The target is a DNA-binding protein from Gammaproteobacteria.

Target sequence: MQLSSAAVDLPISHSPLLTLAELAKLLSRSPQGLRVSISANTEFGAALRRAKVKMGRRIYFKRTLIYQLIDDSTGR

Starting antibody Fv, numbered sequentially along each chain: VH: EVQLEESGGGLVTPGGSLRLSCAASGYTGETYAMSWVRQTPEKRLEWVAFINSDGSRQSYPDTVKGRFTISRDDAKNTLYLQMSSLQSEDTAMYYCTRGQNAMFAYWGRGTTLTVSS VL: QAVVTQESALTTSPGETVTLTCRSSTGAVTAGNFANWVQEKPDHLFTGLIGAEGLRAAGVPVRFSGSLIGGKAALTITGAQTEDEAIYFCALNLNGLWVFGGGTKLTVL

Structure prediction before any mutation:
Amino acid sequence: MQLSSAAVDLPISHSPLLTLAELAKLLSRSPQGLRVSISANTEFGAALRRAKVKMGRRIYFKRTLIYQLIDDSTGR
Amino acid sequence: EVQLEESGGGLVTPGGSLRLSCAASGYTGETYAMSWVRQTPEKRLEWVAFINSDGSRQSYPDTVKGRFTISRDDAKNTLYLQMSSLQSEDTAMYYCTRGQNAMFAYWGRGTTLTVSS
Amino acid sequence: QAVVTQESALTTSPGETVTLTCRSSTGAVTAGNFANWVQEKPDHLFTGLIGAEGLRAAGVPVRFSGSLIGGKAALTITGAQTEDEAIYFCALNLNGLWVFGGGTKLTVL
Repeated sequence: MQLSSAAVDLPISHSPLLTLAELAKLLSRSPQGLRVSISANTEFGAALRRAKVKMGRRIYFKRTLIYQLIDDSTGR
Repeated sequence: EVQLEESGGGLVTPGGSLRLSCAASGYTGETYAMSWVRQTPEKRLEWVAFINSDGSRQSYPDTVKGRFTISRDDAKNTLYLQMSSLQSEDTAMYYCTRGQNAMFAYWGRGTTLTVSS
Repeated sequence: QAVVTQESALTTSPGETVTLTCRSSTGAVTAGNFANWVQEKPDHLFTGLIGAEGLRAAGVPVRFSGSLIGGKAALTITGAQTEDEAIYFCALNLNGLWVFGGGTKLTVL
């Protein structure tokens, strides 16, 4: 099977950054609950802060680091 | 190319013990979360063990908790599953999987465990 | 005990679009269930296709897409090929535990 380099005309659905709202949905948290977790002195909070990127007044989260957190979180 | 190779399967009588191994290759420098998944004779897949990337956390479903222990030796790029108190319901093909990008990304070819009198 | 249910078998033809579904006994499937799709080909060759948020694994053709439709996870193959004949398993993370569906045998005639 040979893939065409032109096969990717669809909108990019997996940007490298997640908004707070997108991350909250992905982790099954409310946006406010997620803000609390980000500030918490916990292993989970530290992982979220590691993924956080501030761009001007907005915060985002590196998708690859969130996926790594998901990979590491089975059984939680 | 990432490759996973399971070994150590065989025939065991009920109540017995066995350790499975999974040799990983094709990547260096990074550690990854890993799991054991089994396929029963009825062709159902069942997740049976998880270990996170630094080895600090393991988890198991209730069906095997207390009987199975997952561990890793990153210097040898090897994952283990120590199984004890084996029962006929543990008969299955056992697969090693490596997580990446929030998926069961890489799978080995499996090793067969048969628990029979 | 949570059960994940898939169609047992589907038949399609080359060039057709087919959708496989994955339902949870615990309720609607959401993004937080990290729906995964895995392909099994003979003999016992398992390959991850789709991960959380419909992310395609490297090298997986774009004709495979993952989505959430009507409270189920869905795998859609747009323009099925004969080499897509395989068994497809979904997996859902339900309350911290991975649960696999029973698998769908896809026949491409």

All structures and outcomes here are computed predictions, and none has been tested in the laboratory.

## Step 1: Heavy-chain 57, light-chain 34 and 52

Heavy-chain Arg57 (CDR-H2) rests on target Arg76, light-chain Phe34 (CDR-L1) covers target Leu26 and Ile70, and light-chain Ala52 (CDR-L2) grazes target His14 and Tyr67. What do R57K, F34Y and A52R do together?

Prediction: The variant is predicted to bind more weakly than the starting design, which remains the reference, the best design so far. Arg52 forms a salt bridge with target Asp71, but the binder shifts and loses heavy-chain packing on target Asp71 and Thr74. No single mutation can be blamed.

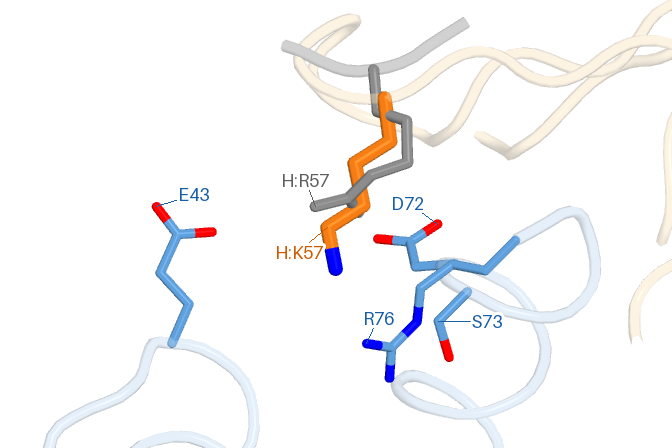
Heavy-chain R57K, with the old side chain gray, the new one orange, and target Glu43, Asp72, Ser73 and Arg76 blue. The close-ups each come from a single predicted structure, whose polar contacts are dashed; the discussion ignores those that don't recur across predictions.

## Step 2: Light-chain 34

What if F34V alone shrinks the light-chain side chain lying over target Leu26 and Ile70?

Prediction: It is predicted to bind more weakly. Valine reaches only Ile70, the binder moves, and hydrogen bonds to target Thr74 disappear. The ring probably helps by spanning both hydrophobic residues.

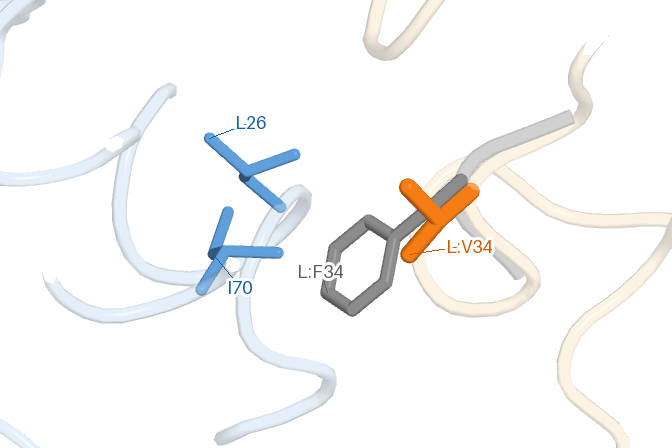
Light-chain F34V beside target Leu26 and Ile70.

## Step 3: Heavy-chain 53 and 102, light-chain 55

Heavy-chain Ser53 (CDR-H2) hydrogen-bonds to target Asp72. Heavy-chain Ala102 (CDR-H3) touches target Tyr67 and Ile70 while its backbone bonds to Asp71, and light-chain Leu55 (CDR-L2) lies against target His14 and Tyr67. How do S53A, A102I and L55V fare?

Prediction: This combination is expected to bind more weakly, and it cannot be placed reliably on the target. Losing the serine hydroxyl or crowding position 102 could contribute.

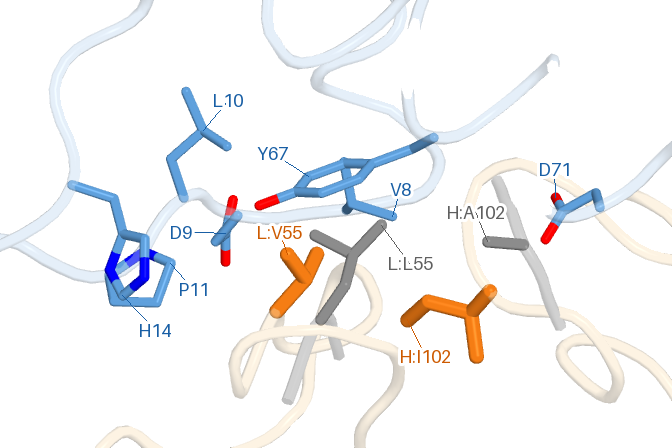
Light-chain L55V and heavy-chain A102I, with target residues including His14, Tyr67 and Asp71.

## Step 4: Heavy-chain 33, light-chain 30 and 96

Heavy-chain Ala33 (CDR-H1) sits against target Asp71, light-chain Thr30 (CDR-L1) has no consistent partner, and light-chain Gly96 (CDR-L3) bonds backbone to backbone with target Gly75. What follows from A33L, T30V and G96Y?

Prediction: The design is predicted to bind much more weakly. Its placement is uncertain, so crowding at positions 33 and 96 is only a guess.

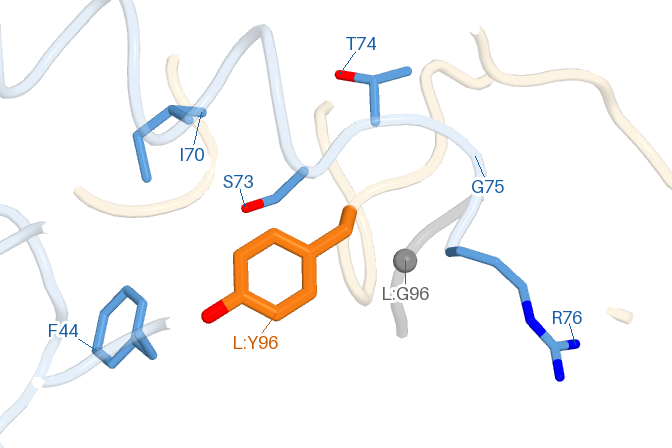
Light-chain G96Y, with target residues including Thr74, Gly75 and Arg76.

## Step 5: Heavy-chain 52

Heavy-chain Asn52 (CDR-H2) leans on target Asp72. What does N52E do?

Prediction: The mutant is expected to bind much more weakly, with no dependable binding geometry. A carboxylate beside Asp72 is probably repelled.

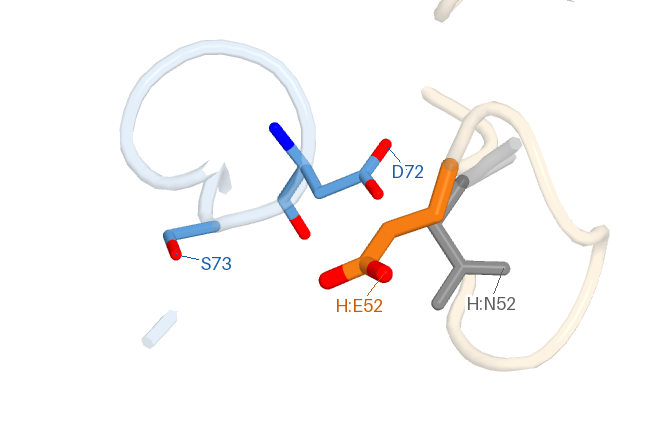
Heavy-chain N52E laid onto the earlier design's pose, beside target Asp72 and Ser73.

## Step 6: Heavy-chain 101, light-chain 53 and 55

The backbone of heavy-chain Asn101 (CDR-H3) bonds to target Asp71. Light-chain Glu53 (CDR-L2) forms a salt bridge with target Arg63, bonds to His14 and Tyr67 and touches Leu26, while light-chain Leu55 also meets His14 and Tyr67. What comes of N101D, E53D and L55I?

Prediction: Predicted binding is about the same, and the reference stays. Asp53 and Ile55 preserve their predecessors' contacts. Asp101 loses its bond to target Asp71, but the backbone of heavy-chain Met103 gains one, perhaps compensating.

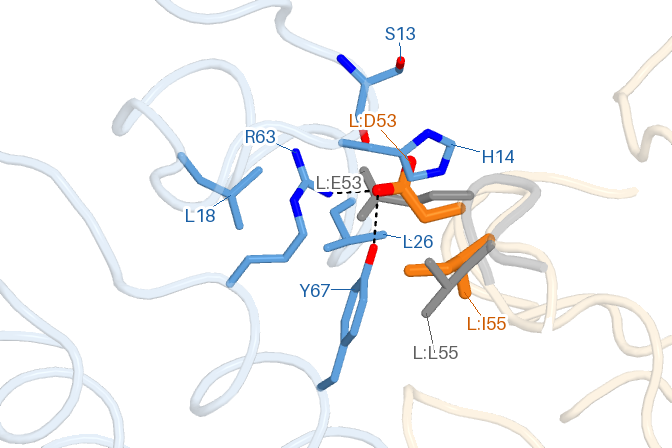
Light-chain E53D and L55I, with target residues including His14, Arg63 and Tyr67.

## Step 7: Heavy-chain 50 and 57, light-chain 96

Heavy-chain Phe50 (CDR-H2) lies across target Asp71, Asp72 and Thr74. Heavy-chain Arg57 and light-chain Gly96 meet target Arg76 and Gly75, respectively. What about F50L, R57S and G96D?

Prediction: The variant is predicted to bind much more weakly and has no trustworthy placement. Smaller heavy-chain side chains and the loss of glycine's flexibility may loosen the hold on the target's tail.

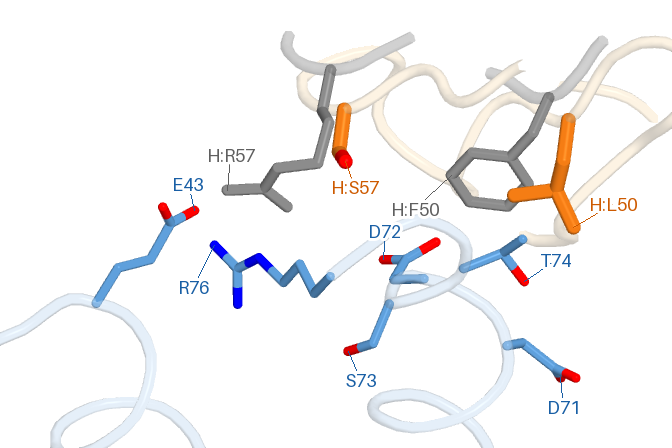
Heavy-chain R57S and F50L laid onto the earlier design's pose, with target residues including Asp72, Thr74 and Arg76.

## Step 8: Glycine at heavy-chain 33

Heavy-chain Ala33 touches target Asp71. What happens when A33G removes its methyl group?

Prediction: The design is expected to bind more weakly, and its position on the target becomes unclear. The methyl may fill a small space or steady the loop.

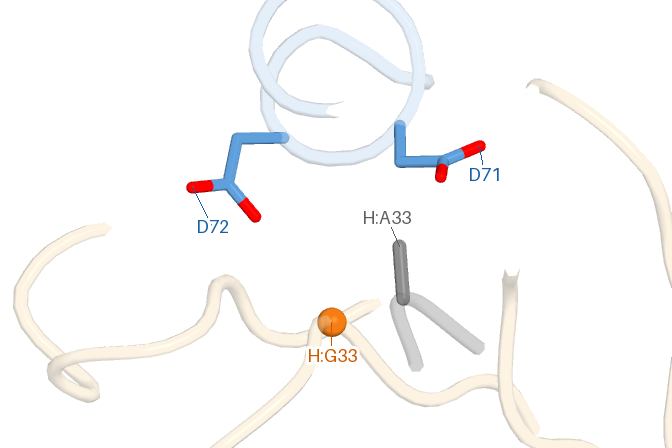
Heavy-chain A33G with target Asp71 and Asp72.

## Step 9: Serine at heavy-chain 33

And if heavy-chain A33S adds a hydroxyl next to target Asp71?

Prediction: With serine, the antibody is predicted to bind much more weakly, again without a reliable placement. A hydroxyl may be costly to bury here, since being near an acid does not guarantee a good hydrogen bond.

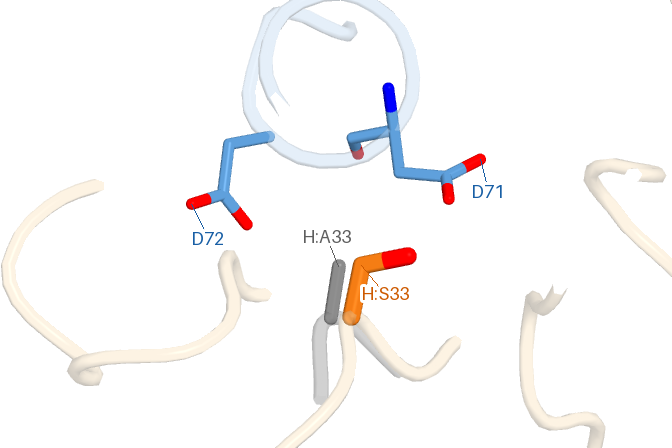
Heavy-chain A33S laid onto the earlier design's pose, beside target Asp71 and Asp72.

## Step 10: Heavy-chain 99, light-chain 31 and 93

Heavy-chain Gly99 (CDR-H3) hardly reaches target Asp71, light-chain Ala31 (CDR-L1) touches target Leu26, and light-chain Asn93 (CDR-L3) brushes target Thr74. How do G99L, A31Y and N93R fare?

Prediction: This design is predicted to bind much more tightly and becomes the reference. Leu99 presses against target Asp71, and Tyr31 covers target Lys25 and Leu26. Arg93 hydrogen-bonds to target Ser73, Thr74 and the Ile70 backbone, and light-chain Thr30 gains a bond to target Ser28. The larger side chains seem to fill unused space, though this step cannot divide the credit.

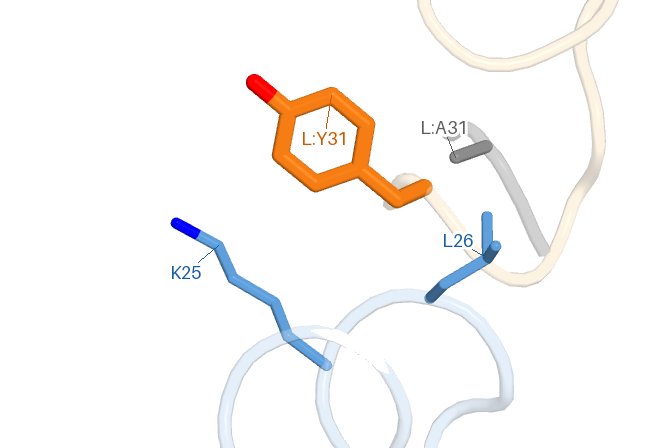
Light-chain A31Y beside target Lys25 and Leu26.

## Step 11: Light-chain 32, 53 and 55

Light-chain Gly32 (CDR-L1) skims target Lys25, Leu26 and Ser28. Light-chain Glu53 pairs with target Arg63 and, like its neighbour Leu55, contacts target His14 and Tyr67. What do G32K, E53K and L55V bring?

Prediction: The variant is expected to bind much more weakly. Lys32 reaches target Ser28, but Lys53 loses the salt bridge and hydrogen bonds, Val55 loses target His14, and the binder shifts. Reversing the charge opposite Arg63 is a likely contributor.

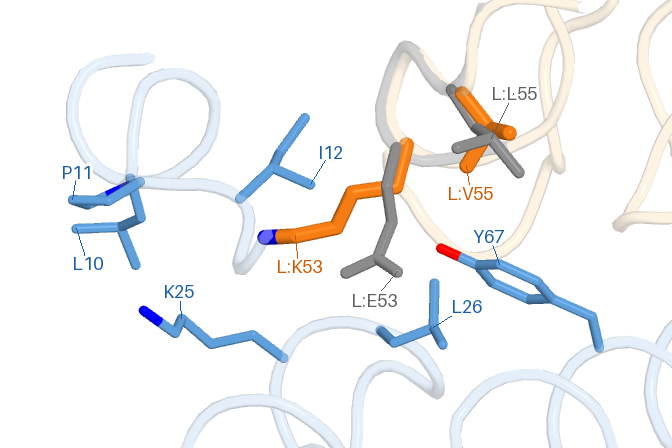
Light-chain E53K and L55V, with the old binder laid onto the new pose and target residues including Leu26 and Tyr67.

## Step 12: Light-chain 53

Light-chain Glu53 contacts target His14, Leu26, Arg63 and Tyr67. What does E53D do on its own?

Prediction: It is predicted to bind more tightly, so the reference now carries Asp53. The salt bridge and hydrogen bonds survive, packing moves from target Leu26 to Tyr67, and light-chain Tyr31 gains a bond to the backbone of target Leu10. The shorter acid may let the light chain settle closer. In step 6, the accompanying mutations or the absence of Tyr31 may have masked this benefit.

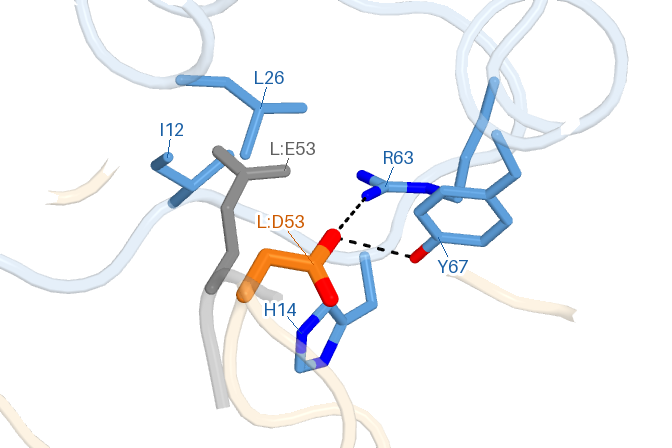
Light-chain E53D, with the old binder laid onto the new pose and target residues including His14, Arg63 and Tyr67.

## Step 13: Heavy-chain 102

Heavy-chain Ala102 bonds through its backbone to target Asp71. What is the effect of A102P?

Prediction: The proline variant is expected to bind much more weakly. It touches target Tyr67 and Ile70 but has no amide hydrogen to donate, and heavy-chain Gln100 and Asn101 also lose their backbone bonds to Asp71. The extra packing apparently cannot replace this network.

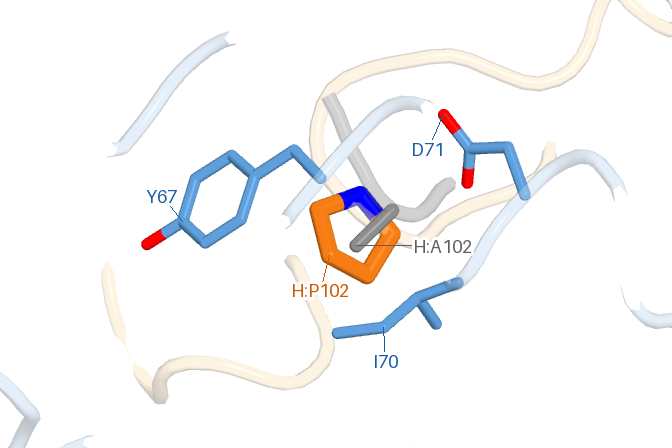
Heavy-chain A102P with target Tyr67, Ile70 and Asp71.

## Step 14: Heavy-chain 52 and 101, light-chain 98

Heavy-chain Asn52 touches target Asp72, and heavy-chain Asn101 contacts target Tyr67 and Asp71. Light-chain Trp98 (CDR-L3) rests on target Thr74 and bonds to it. What results from N52K, N101Y and W98N?

Prediction: The design is predicted to bind more tightly, and all three mutations enter the reference. Lys52 and heavy-chain Arg57 form salt bridges with target Glu43, Tyr101 retains the earlier contacts, and Asn98 scarcely reaches Thr74. Charge pairing plausibly drives the gain, consistent with step 5, but N52K is not tested alone.

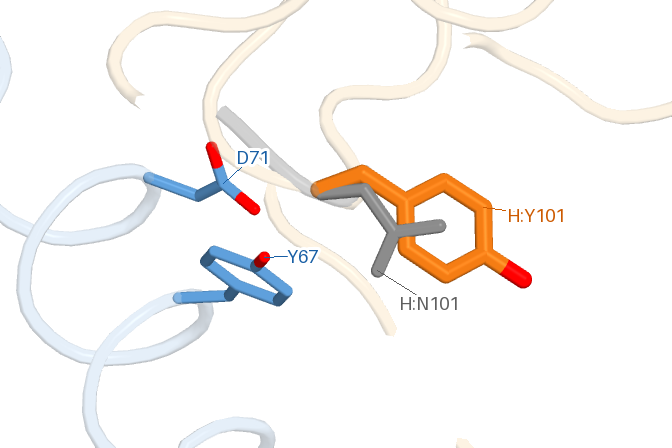
Heavy-chain N101Y beside target Tyr67 and Asp71.

## Step 15: Heavy-chain 101, light-chain 31 and 32

Heavy-chain Tyr101 meets target Tyr67 and Asp71. Light-chain Tyr31 nestles among target Asp9, Ile12, Lys25 and Leu26 and bonds to the Leu10 backbone, while the backbone of light-chain Gly32 bonds to target Ser28. What about Y101F, Y31L and G32F?

Prediction: This combination is expected to bind much more weakly. Phe101 keeps its contacts, but Leu31 packs less widely, and the hydrogen bonds to target Leu10 and Ser28 vanish. That suggests the cost lies in CDR-L1.

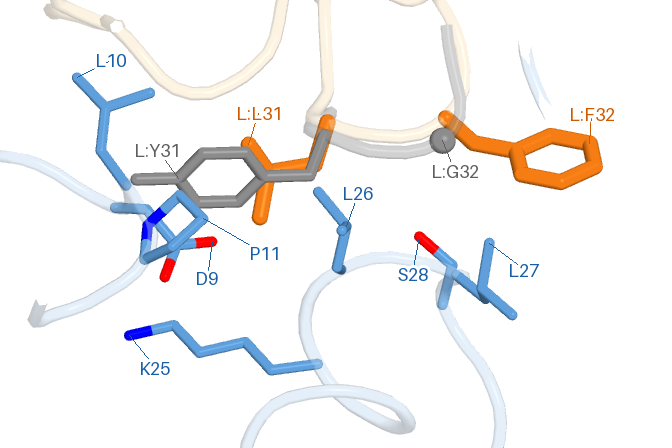
Light-chain Y31L and G32F, with target residues including Leu10, Lys25 and Ser28.

## Step 16: Heavy-chain 50

Heavy-chain Phe50 now lies against target Asp72 and Thr74. How does F50H fare?

Prediction: Computed binding is essentially unchanged, and the reference keeps phenylalanine. Histidine preserves the packing and bonds to the backbone of target Asp71. The cost of burying a polar ring may offset that bond.

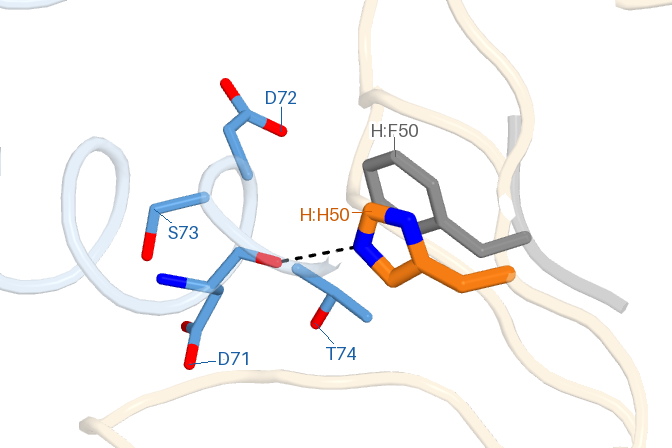
Heavy-chain F50H with target Asp71, Asp72, Ser73 and Thr74.

## Step 17: Heavy-chain 33, light-chain 54 and 96

Heavy-chain Ala33 abuts target Asp71, light-chain Gly54 (CDR-L2) grazes target His14, and light-chain Gly96 bonds to target Gly75. What do A33N, G54R and G96I do?

Prediction: The variant is predicted to bind much more weakly. No reliable structure explains why, although steps 8 and 9 make losing Ala33 a suspect.

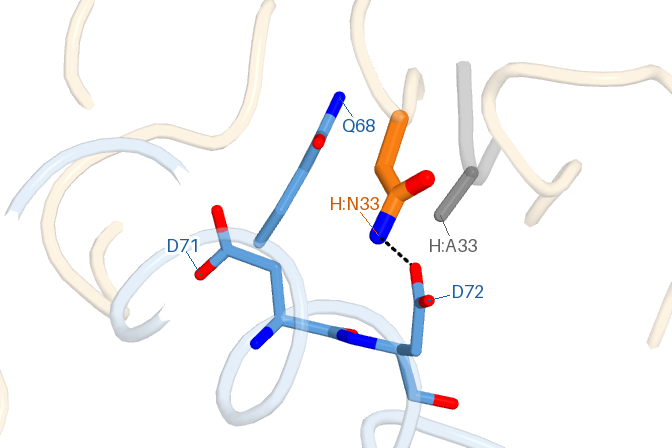
Heavy-chain A33N with target Gln68, Asp71 and Asp72.

## Step 18: Light-chain 93

Light-chain Arg93 hydrogen-bonds to target Ile70 and Ser73 and touches Thr74. What happens with R93V?

Prediction: The mutant is expected to bind more weakly, so arginine stays. Valine still touches Thr74 but loses the hydrogen bonds, and contacts along the target's tail rearrange. Arginine probably suits the exposed backbone carbonyls where the target's helix ends.

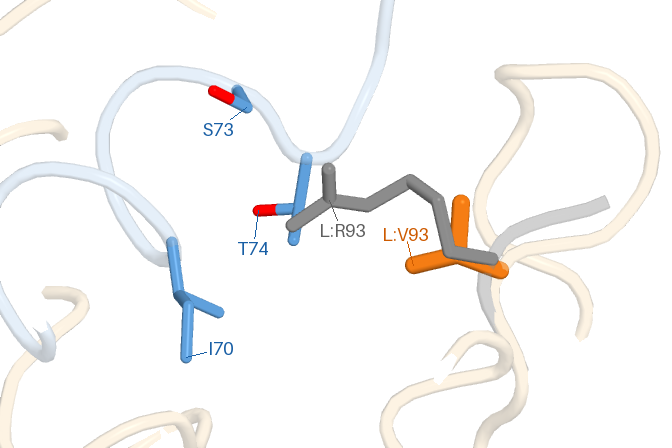
Light-chain R93V beside target Ile70, Ser73 and Thr74.

## What this target wants

The best design is the reference from step 14, predicted to bind much more tightly than the start and modelled with a confident interface. It carries heavy-chain N52K, G99L and N101Y and light-chain A31Y, E53D, N93R and W98N.

Its sequence: VH: EVQLEESGGGLVTPGGSLRLSCAASGYTGETYAMSWVRQTPEKRLEWVAFIKSDGSRQSYPDTVKGRFTISRDDAKNTLYLQMSSLQSEDTAMYYCTRLQYAMFAYWGRGTTLTVSS VL: QAVVTQESALTTSPGETVTLTCRSSTGAVTYGNFANWVQEKPDHLFTGLIGADGLRAAGVPVRFSGSLIGGKAALTITGAQTEDEAIYFCALRLNGLNVFGGGTKLTVL

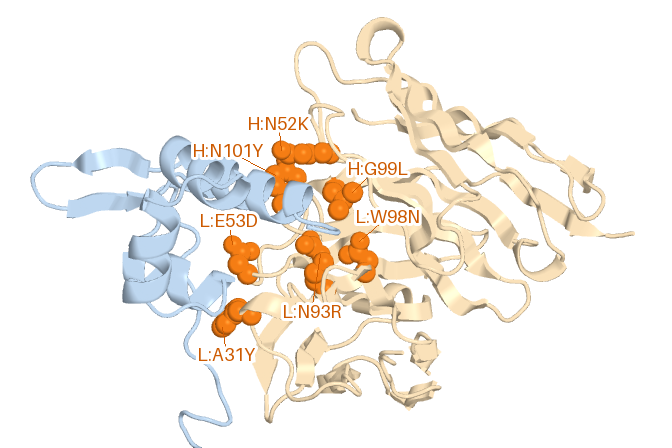
The whole final complex, with the target pale blue, the binder pale orange and side chains that differ from the start as orange spheres.

The predictions favor a heavy chain that cradles target Asp71 with backbone hydrogen bonds from positions 100 to 102, with alanine at 33 and leucine at 99 alongside. Near target Glu43 and Asp72, they favor positive side chains at heavy-chain 52 and 57, serine at 53, and a ring, phenylalanine or histidine, at 50.

In the light chain, they favor a short acid at 53 facing target Arg63 and Tyr67, phenylalanine at 34 over target Ile70, and arginine at 93 reaching the end of the target's helix. Light-chain Tyr31 against target Lys25 and Leu26, and glycines at light-chain 32 and 96, also appear useful. These last choices, like those at heavy-chain 53, 57 and 99 and the lysine at 52, rest on mutations made in groups.

The predictions argue against an acid at heavy-chain 52, proline at heavy-chain 102, replacing heavy-chain Ala33, shrinking light-chain 34 or 93 to valine, and probably a positive charge at light-chain 53. Added bulk seems to help where it fills open space and leaves the backbone hydrogen bonds intact.